The target is a HAD family phosphatase from Floccifex, possibly just one domain of it: MKNIIFDMDGLLIDSENITFHIYKDYLCQIGYRYTKEMYISLLGKRKEFAQEQFKKDFGSSFPFDLFWEQTHIILDQELIHKPCLKIGCIPLLEYLKEHSYTIILATSSYKNRALNILKGQHIDHYFNDFICGDQVKNGKPHPEIFLEACKKIHCEPNQAIVLEDSETGIDAAFQAGCSVICIPDMIEPDFDHKKKCNYILSNLLDVLTIL

The starting antibody Fv, with heavy chain (HC) and light chain (LC) each numbered sequentially: VH: QVQLQESGPGLVAPSQSLSITCTVSGFSLTEMGVNWVRQPPGKGLEWLGMINWDDRPKYNSALKSRLSISKDNSKSQVFLKMNSLHTDDTARYYCARVEQNHLDYWGQGTTVTVSS VL: DIVLTQSPASLSASVGETVTITCRASGNLNNVVAWYQQKQGKSPQLLVYYADKLADGVPSRFSGSGSGTQYSLKINSLQPDDFGSYYCQHVDWTLTFGGGTKLEIK

Modelled complex:
């Protein structure tokens, strides 16, 4: 099998951990205690859900619009300009290029954000194509993004391997009919999701041991 | 009863270092943070920096290269150090407790004069 | 880097009058604004937080208002004890004070 579909956030890019620390840093500066458990409750959720959760956690006077603007400006700059690749990212991408694998990125992020980050990290040139969140109607756990990825690289889903970190990503890839390698990020998938994975590995470098 | 009290050197020569101690009571430094603010004679308030429960100090960007803030939770003390003093650093120095995004209790302040 | 501009820089008024002090910002503050009073020779004291919430023990003749980039402190029925300087404050990544307004009683 020589078709690989990569997620971005939490898989190639350490974006969730970086976002958590930026939120915690800003919130501490303006007097709010922020825990990893609070951040985990937001994973995979939209901005509107986050706004309601912050009001529940910190009260109706919480300055959400200021918080969001100030932290996300910094986040975008850090993901573009500072090292944020997860362990094994470059060795794996180099191996796949050297061995003539077809590689596509499939991300919930919008195209401009994803491409700016990949270019800033100097890894955009490894990918044959991209499918981004603004190019699909239905987000994970719906299989659409992975089905569209397969169409773009001209393969059947059973000829593709998806690398993912999240339960919603695992469900999307399984429903698409793709093979699944899970590399957990902030939380481990539960037992039912682990059963949908062909492999569960500690980092991207370990993928080299099974190819 | 919440109280903060600054203790500093009074008179310091230019190019030397300033050290001020803020001693707090009525709250824990593991729960609430402290800000440093100074006021030059006849002038307004200038924020210098802060340290909160996460022990990670924050600084005024214009002064960051000269400032160090630390604390000792068990002694209820917060420390301000400023290097490479100029006569412009002459001011009254305050510590103040932060409640979320505002400074609800202030110390009396201590005057530091930088003069040769 | 938010800049706070207070106006007026100084103000004279008689006991019993009502005065308003303004704080204008270079960007949206999302109501993260506090007001402080500093009497001659004393430490600053909190009057208002979150733009319009009165701190404990502050007389109801003080009030804060505003939104976006413009905020005000109003003092109704001035008392002799209201003499001093007034500062607005905002915090995001850094904490910033306005330049101050000196209030003198005629």
């Amino acid at each position: 099998m020589k078709n690989i579909i990569f997620d971005m956030d939490g898989l190639l890019i350490d974006s969730e951990n970086i976002t958590f620390h930026i939120y915690k840093d800003y919130l501490c500066q303006i007097g709010y205690r922020y825990t990893k458990e609070m951040y985990i409750s937001l994973l995979g959720k939209r901005k509107e859900f986050a706004q309601e959760q912050f009001k529940k956690d910190f009260g109706s006077s919480f300055p959400f619009d200021l918080f969001w603007e100030q932290t996300h400006i910094i986040l975008d700059q850090e993901l573009i300009h500072k090292p944020c690749l997860k362990i094994g990212c470059i060795p794996l991408l180099e191996y796949l290029k050297e061995h003539s694998y077809t590689i596509i990125l499939a991300t919930s992020s919008y195209k401009n954000r994803a491409l700016n980050i990949l270019k800033g990290q100097h890894i955009d040139h490894y990918f044959n194509d991209f499918i981004c969140g603004d190019q699909v109607k239905n987000g994970k756990p719906h299989p659409e993004i992975f089905l569209e990825a397969c169409k773009k690289i001209h393969c059947e889903p059973n000829q593709a391997i998806v690398l993912e970190d999240s339960e919603t990503g695992i469900d999307a890839a399984f429903q698409a009919g793709c093979s699944v390698i899970c590399i957990p990020d902030m939380i481990e998938p539960d037992f039912d999701h682990k059963k949908k994975c062909n492999y569960i590995l500690s980092n991207l470098l370990d993928v080299l041991t099974i190819l | 009863q919440v109280q903060l009290q600054e203790s500093g050197p009074g008179l310091v020569a230019p190019s030397q270092s300033l050290s001020i101690t803020c001693t707090v009571s009525g709250f824990s430094l593991t729960e609430m943070g402290v800000n440093w603010v100074r006021q030059p004679p006849g002038k307004g308030l200038e924020w210098l920096g802060m340290i909160n429960w996460d022990d990670r100090p924050k600084y005024n960007s214009a002064l960051k290269s000269r400032l160090s803030i630390s604390k000792d939770n068990s002694k209820s003390q917060v420390f301000l150090k400023m290097n490479s003093l100029h006569t412009d650093d002459t001011a009254r120095y305050y510590c103040a407790r932060v409640e979320q995004n505002h400074l609800d209790y202030w110390g009396q302040g201590t005057t530091v004069t930088v003069s040769s | 880097d938010i800049v706070l501009t207070q106006s007026p820089a100084s103000l004279s008024a008689s006991v019993g009058e009502t005065v308003t002090i303004t704080c204008r910002a270079s960007g949206n503050l999302n109501n993260v604004v506090a007001w402080y009073q500093q009497k001659q020779g004393k430490s600053p004291q909190l009057l208002v937080y979150y733009a319009d919430k009165l701190a404990d023990g502050v007389p109801s003749r003080f009030s804060g208002s505003g939104s976006g980039t413009q905020y005000s402190l109003k003092i109704n029925s001035l008392q002799p004890d209201d003499f001093g300087s007034y500062y607005c404050q905002h915090v995001d990544w850094t904490l910033t004070f306005g330049g101050g307004t000196k209030l003198e009683i005629k």

All structures and binding effects described here are predicted by computation, not measured in a laboratory.

What is the verdict on HC W53R? Severely detrimental, by prediction. In the starting design, our first reference, this CDR-H2 tryptophan rests against target C28, G31, Y32 and R33. The mutant yields no reliable model of the complex. Arginine gives up a broad aromatic surface and may bring an unwelcome positive charge near target R33.

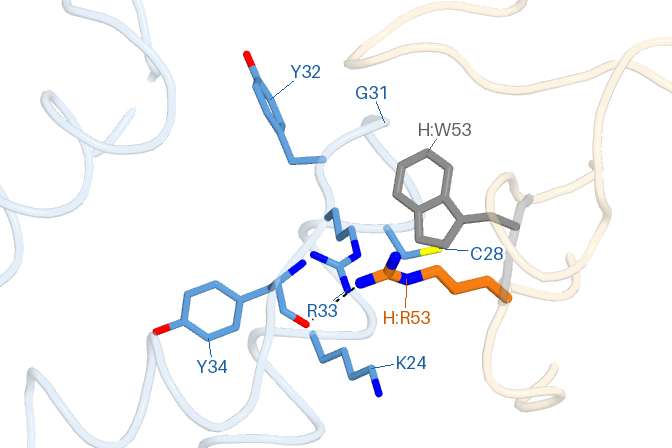
HC W53R near target C28, G31, Y32 and R33, with the old side chain gray, the new one orange and target residues blue. Here and below, any dashes link polar atoms that lie close in one sampled model; a bond that most other predictions lack is treated as absent in the text.

Does HC D54T help or harm binding? It is predicted to help, and the mutant becomes the reference. The CDR-H2 aspartate touches target C28 but sits close to the like-charged D25. Threonine makes no lasting contact, while HC N52 shifts its hydrogen bond from the target's C28 backbone to D25. Relief of repulsion may contribute in this setting, though contacts also rearrange elsewhere.

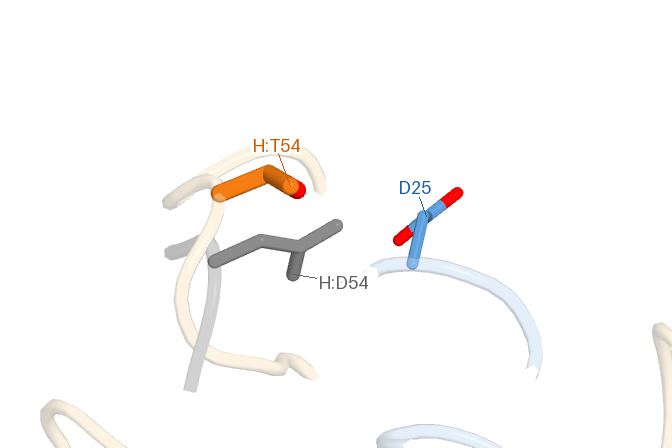
HC D54T beside target D25, with the old binder overlaid on the new pose.

Do HC E99S and LC D92E together compromise binding? No, predicted binding is intact but no better, so the reference stands. In CDR-H3, either residue at HC 99 only grazes target I30 and G31. In CDR-L3, the longer glutamate leaves target Y26 to lie against L66 and hydrogen-bond to Q70. It keeps the negative charge, which may be why the exchange is tolerated.

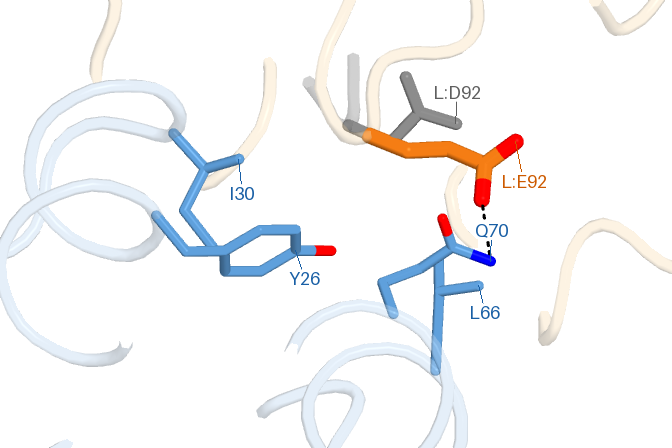
LC D92E among target Y26, I30, L66 and Q70.

What is LC V91L likely to do to binding? Likely enhance it, and this mutant is the new reference. Both side chains at this CDR-L3 position meet target I30, but the larger leucine plausibly fits that hydrophobic neighbor more snugly. HC N101 now also leans on I30, and LC Y50 replaces it as the hydrogen-bond partner of target Y32.

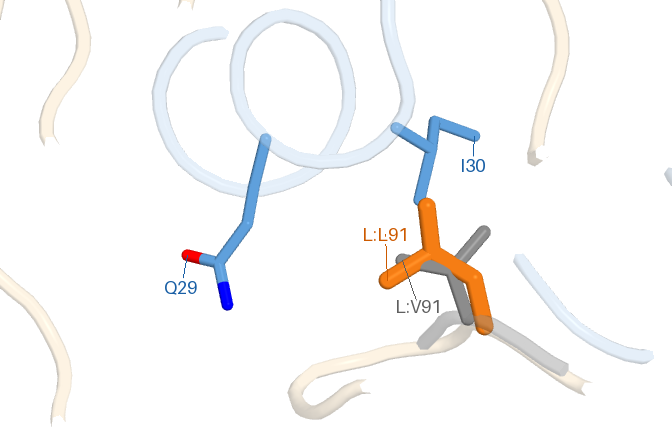
LC V91L next to target Q29 and I30.

Does LC D92W make the association less stable? Yes, far less stable in the prediction, and the mutation is dropped. Aspartate sits against target Y26, whereas with tryptophan no convincing bound arrangement emerges. A large, mostly nonpolar ring system may be a poor substitute for a compact polar group here.

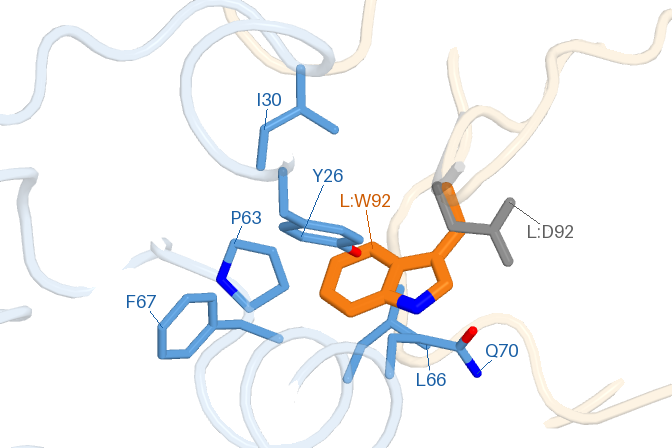
LC D92W near target Y26, L66 and Q70, with the mutant overlaid on the earlier pose.

With HC G33Y and LC N30Y, would the binder hold on more firmly? Yes, it is predicted to, and both mutations enter the reference. In CDR-H1, glycine has no stable contact, while tyrosine reaches target C28. In CDR-L1, asparagine touches target L66, while tyrosine covers D65 as well and hydrogen-bonds to E69. HC N52 also gains hydrogen bonds to target D25 and Q29. The added surface and polar pairing plausibly help, but neither tyrosine can be credited alone.

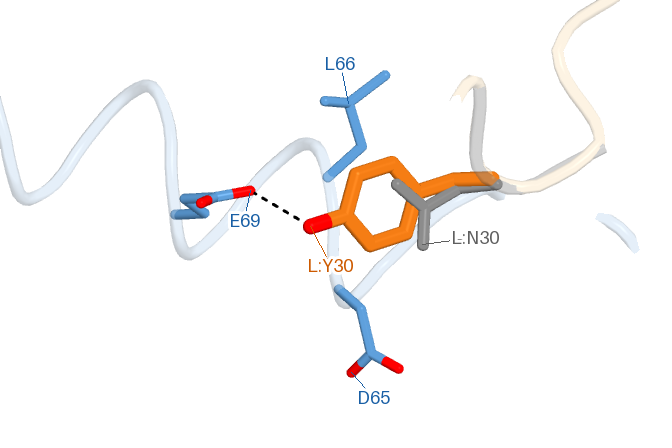
LC N30Y with target D65, L66 and E69.

What is the verdict on HC T54D? Neutral, by prediction, so threonine stays. It now rests against target D25, and restoring aspartate brings back the like-charge pairing. HC N52 loses contacts, but HC W53 gains a hydrogen bond to D25 and HC E99 a salt bridge to target R33. These may compensate, suggesting that the cost of aspartate depends on its surroundings.

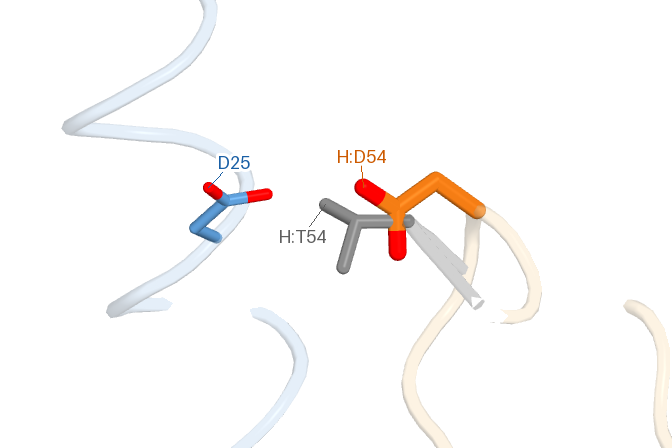
HC T54D beside target D25.

Does HC W53D help or harm? Neither, really: predicted binding is about the same, and the reference is kept. The tryptophan now lies along target H21, K24 and C28, while aspartate holds no persistent contact. The contacts do not explain why this loss costs so little, but the ring appears dispensable in this reference.

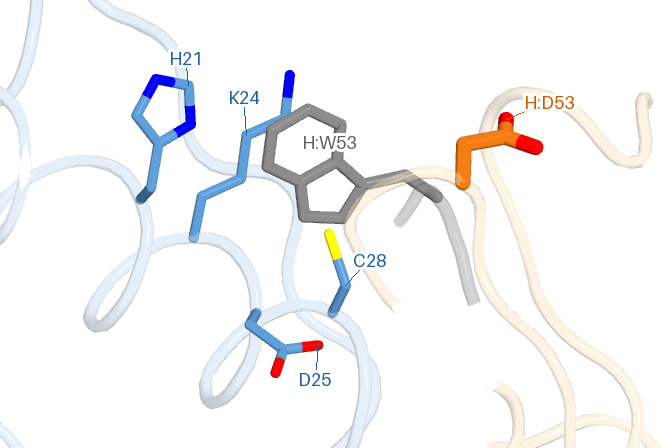
HC W53D near target H21, K24, D25 and C28.

Does LC D92L compromise binding? Yes, predicted binding is badly compromised, and aspartate stays. In this reference it hydrogen-bonds to target Y26 and nestles among Y26, L66 and Q70. The leucine mutant has no trustworthy pose. Leucine is similar in shape but cannot hydrogen-bond through its side chain, which points to polarity mattering beyond size.

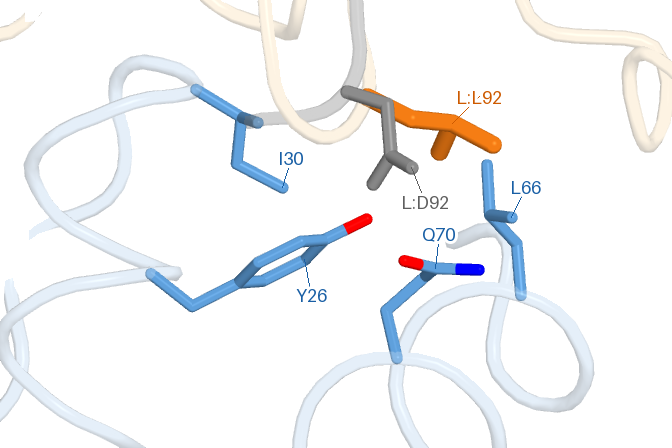
LC D92L among target Y26, I30, L66 and Q70, with the mutant overlaid on the earlier pose.

What is LC D92F likely to do to binding? Likely diminish it greatly, so the reference is unchanged. Again the complex cannot be modelled with confidence. Although target Y26 and L66 might seem inviting to an aromatic ring, phenylalanine cannot replace aspartate's hydrogen bond to Y26 and may also crowd the site.

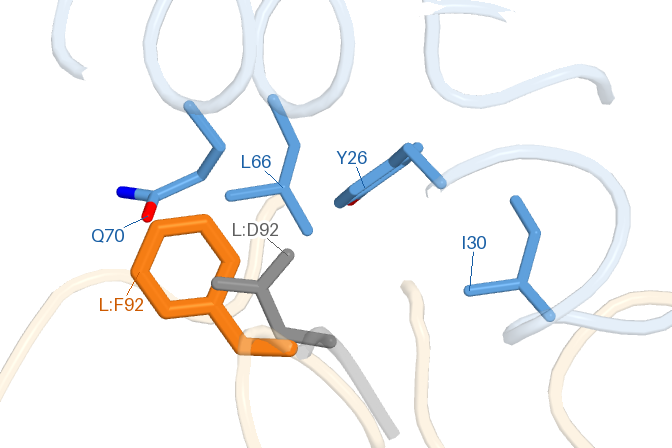
LC D92F among target Y26, I30, L66 and Q70, with the mutant overlaid on the earlier pose.

Does HC M50H make the association less stable? Yes, it is computed to be less stable, and methionine is retained. This CDR-H2 residue goes from lying against target Q29 to hydrogen-bonding with it. HC Y33 gains hydrogen bonds to the target's C28 and Q29 backbone, but HC N52 loses its own to D25 and Q29. The stiffer, polar histidine may disturb a network that flexible methionine accommodates.

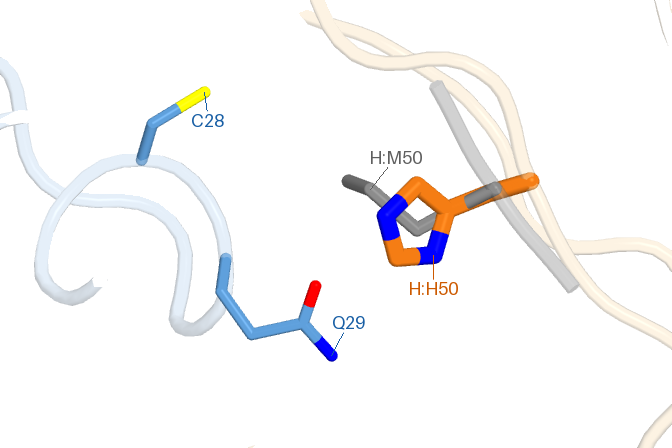
HC M50H beside target C28 and Q29.

Would HC M32G with LC D92N give a firmer hold? No, the predicted hold is weaker, and neither is adopted. Methionine and glycine alike only brush target R33 from CDR-H1. Asparagine at LC 92 preserves aspartate's contacts and adds a hydrogen bond to target Q70, while HC Q100 loses its backbone bond to target G31. Lost charge or a looser loop could be responsible; the pair does not reveal which.

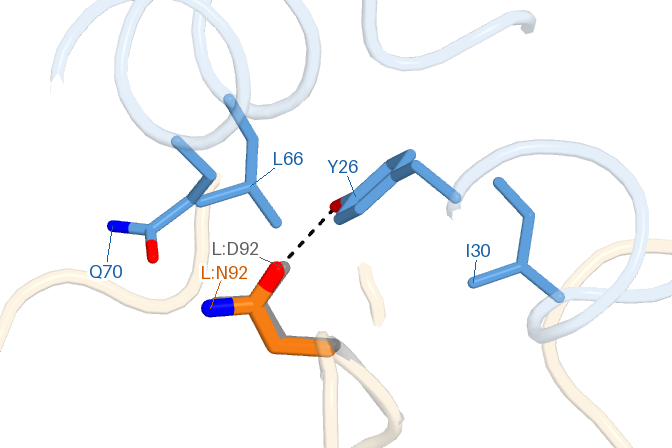
LC D92N among target Y26, I30, L66 and Q70.

What is the verdict on LC V32Y? Strongly detrimental, by prediction, so valine remains. This small CDR-L1 side chain fits against target P63 and L66, and the tyrosine mutant finds no dependable binding pose. There is probably too little room for a ring.

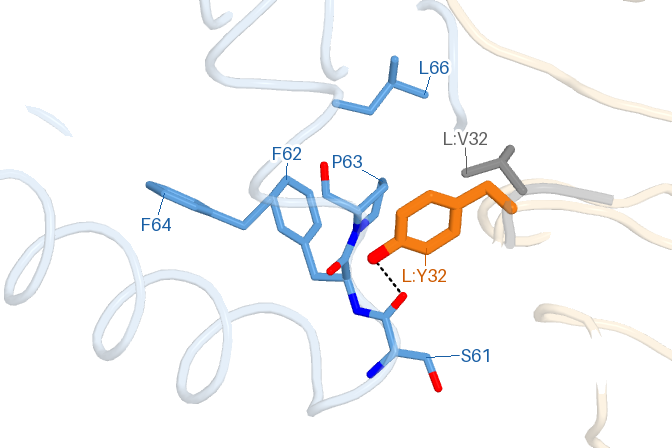
LC V32Y near target S61, F62, P63, F64 and L66.

Do HC Y33V and HC W53L together help or harm? Neither, as predicted, and the reference holds. Valine touches target Q29 instead of C28, while leucine keeps C28 but gives up H21 and K24. A new salt bridge from HC E99 to target R33, and new CDR-L3 contacts with Q29, may offset the smaller surfaces. Neither HC ring seems essential.

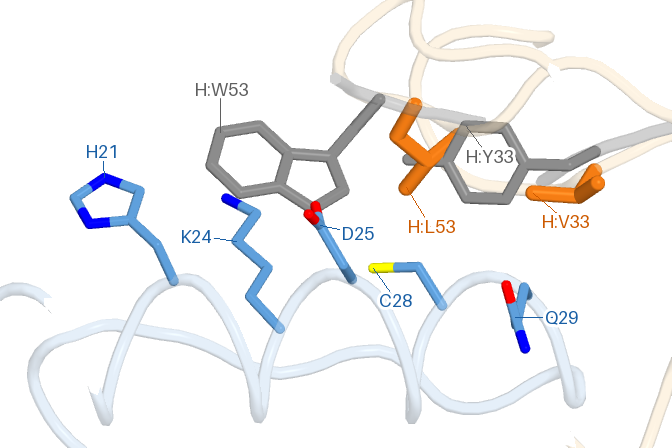
HC W53L and HC Y33V near target H21, K24, D25, C28 and Q29.

Do HC V98T and LC Y30F compromise binding? Yes, predicted binding falls sharply, and both are set aside. In CDR-H3, threonine keeps valine's contact with target I30 but loses G31. Phenylalanine still covers target D65 and L66, but lacks the hydroxyl that bonds to E69. Either that missing bond or a polar group placed against hydrophobic I30 could matter, and their effects cannot be separated.

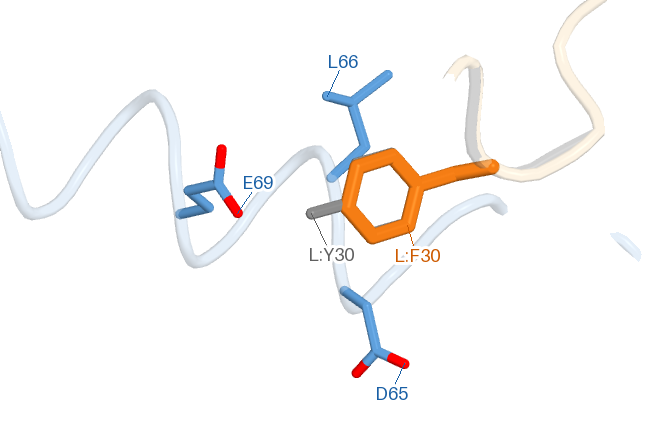
LC Y30F with target D65, L66 and E69.

What is HC N101I likely to do to binding? Likely diminish it severely, so asparagine stays. This CDR-H3 residue lies against target I30 and forms a backbone-to-backbone hydrogen bond with it. Isoleucine scarcely reaches I30, and HC N52 loses its bonds to target D25. Branching close to the backbone may distort the loop, showing how a side chain could govern even a main-chain contact.

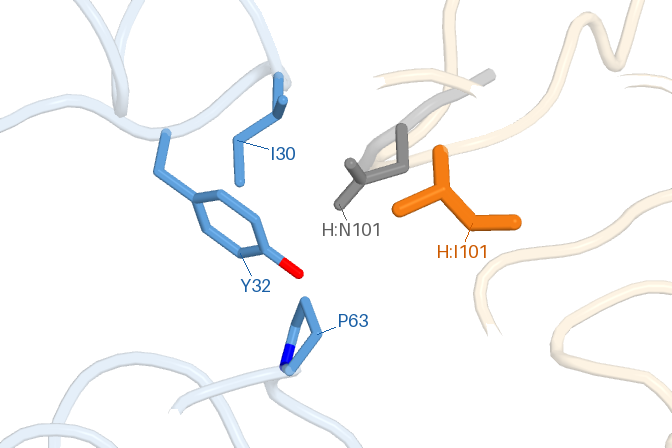
HC N101I near target I30, Y32 and P63.

The best design overall carries HC G33Y, HC D54T, LC N30Y and LC V91L. It has a confidently modelled interface and is predicted to bind far better than the start: VH: QVQLQESGPGLVAPSQSLSITCTVSGFSLTEMYVNWVRQPPGKGLEWLGMINWTDRPKYNSALKSRLSISKDNSKSQVFLKMNSLHTDDTARYYCARVEQNHLDYWGQGTTVTVSS VL: DIVLTQSPASLSASVGETVTITCRASGNLYNVVAWYQQKQGKSPQLLVYYADKLADGVPSRFSGSGSGTQYSLKINSLQPDDFGSYYCQHLDWTLTFGGGTKLEIK

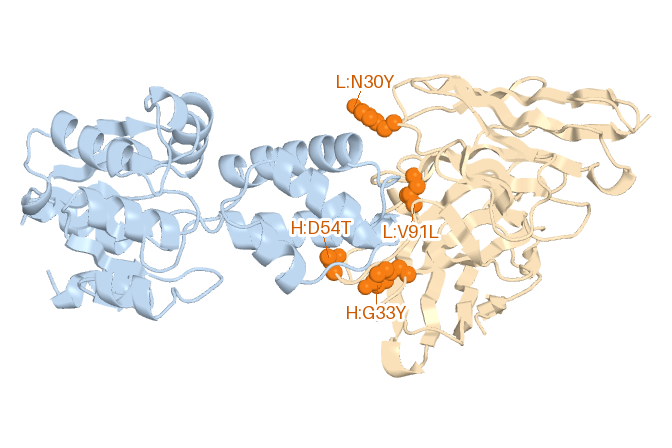
The whole final complex, with the target pale blue, the binder pale orange and side chains that differ from the start as orange spheres.

What does this target want from a binder? Around target I30, the predictions favor leucine at LC 91, alongside HC V98 and backbone hydrogen bonds from HC Q100 and N101. They favor keeping asparagine at HC 101 over isoleucine.

Among target Y26, L66 and Q70, they favor an acidic residue at LC 92 and strongly disfavor leucine, phenylalanine or tryptophan. Next door, LC W93 spans target D25, Y26, Q70 and I74, though it is never varied. Target P63 and L66 suit a small valine at LC 32 rather than tyrosine. The tyrosine at LC 30, reaching target E69, belongs to the favored design, although it is only tested in paired mutations.

Along target D25, C28 and Q29, the modelled interface uses hydrogen bonds from HC N52 and a salt bridge from HC K58. Here the predictions favor methionine over histidine at HC 50 and, depending on context, threonine over aspartate at HC 54. HC 33 and 53 appear more forgiving, though arginine at HC 53 is strongly disfavored in the starting design. Overall, they favor adding bulk only where there is room, while preserving the polar and backbone contacts around it.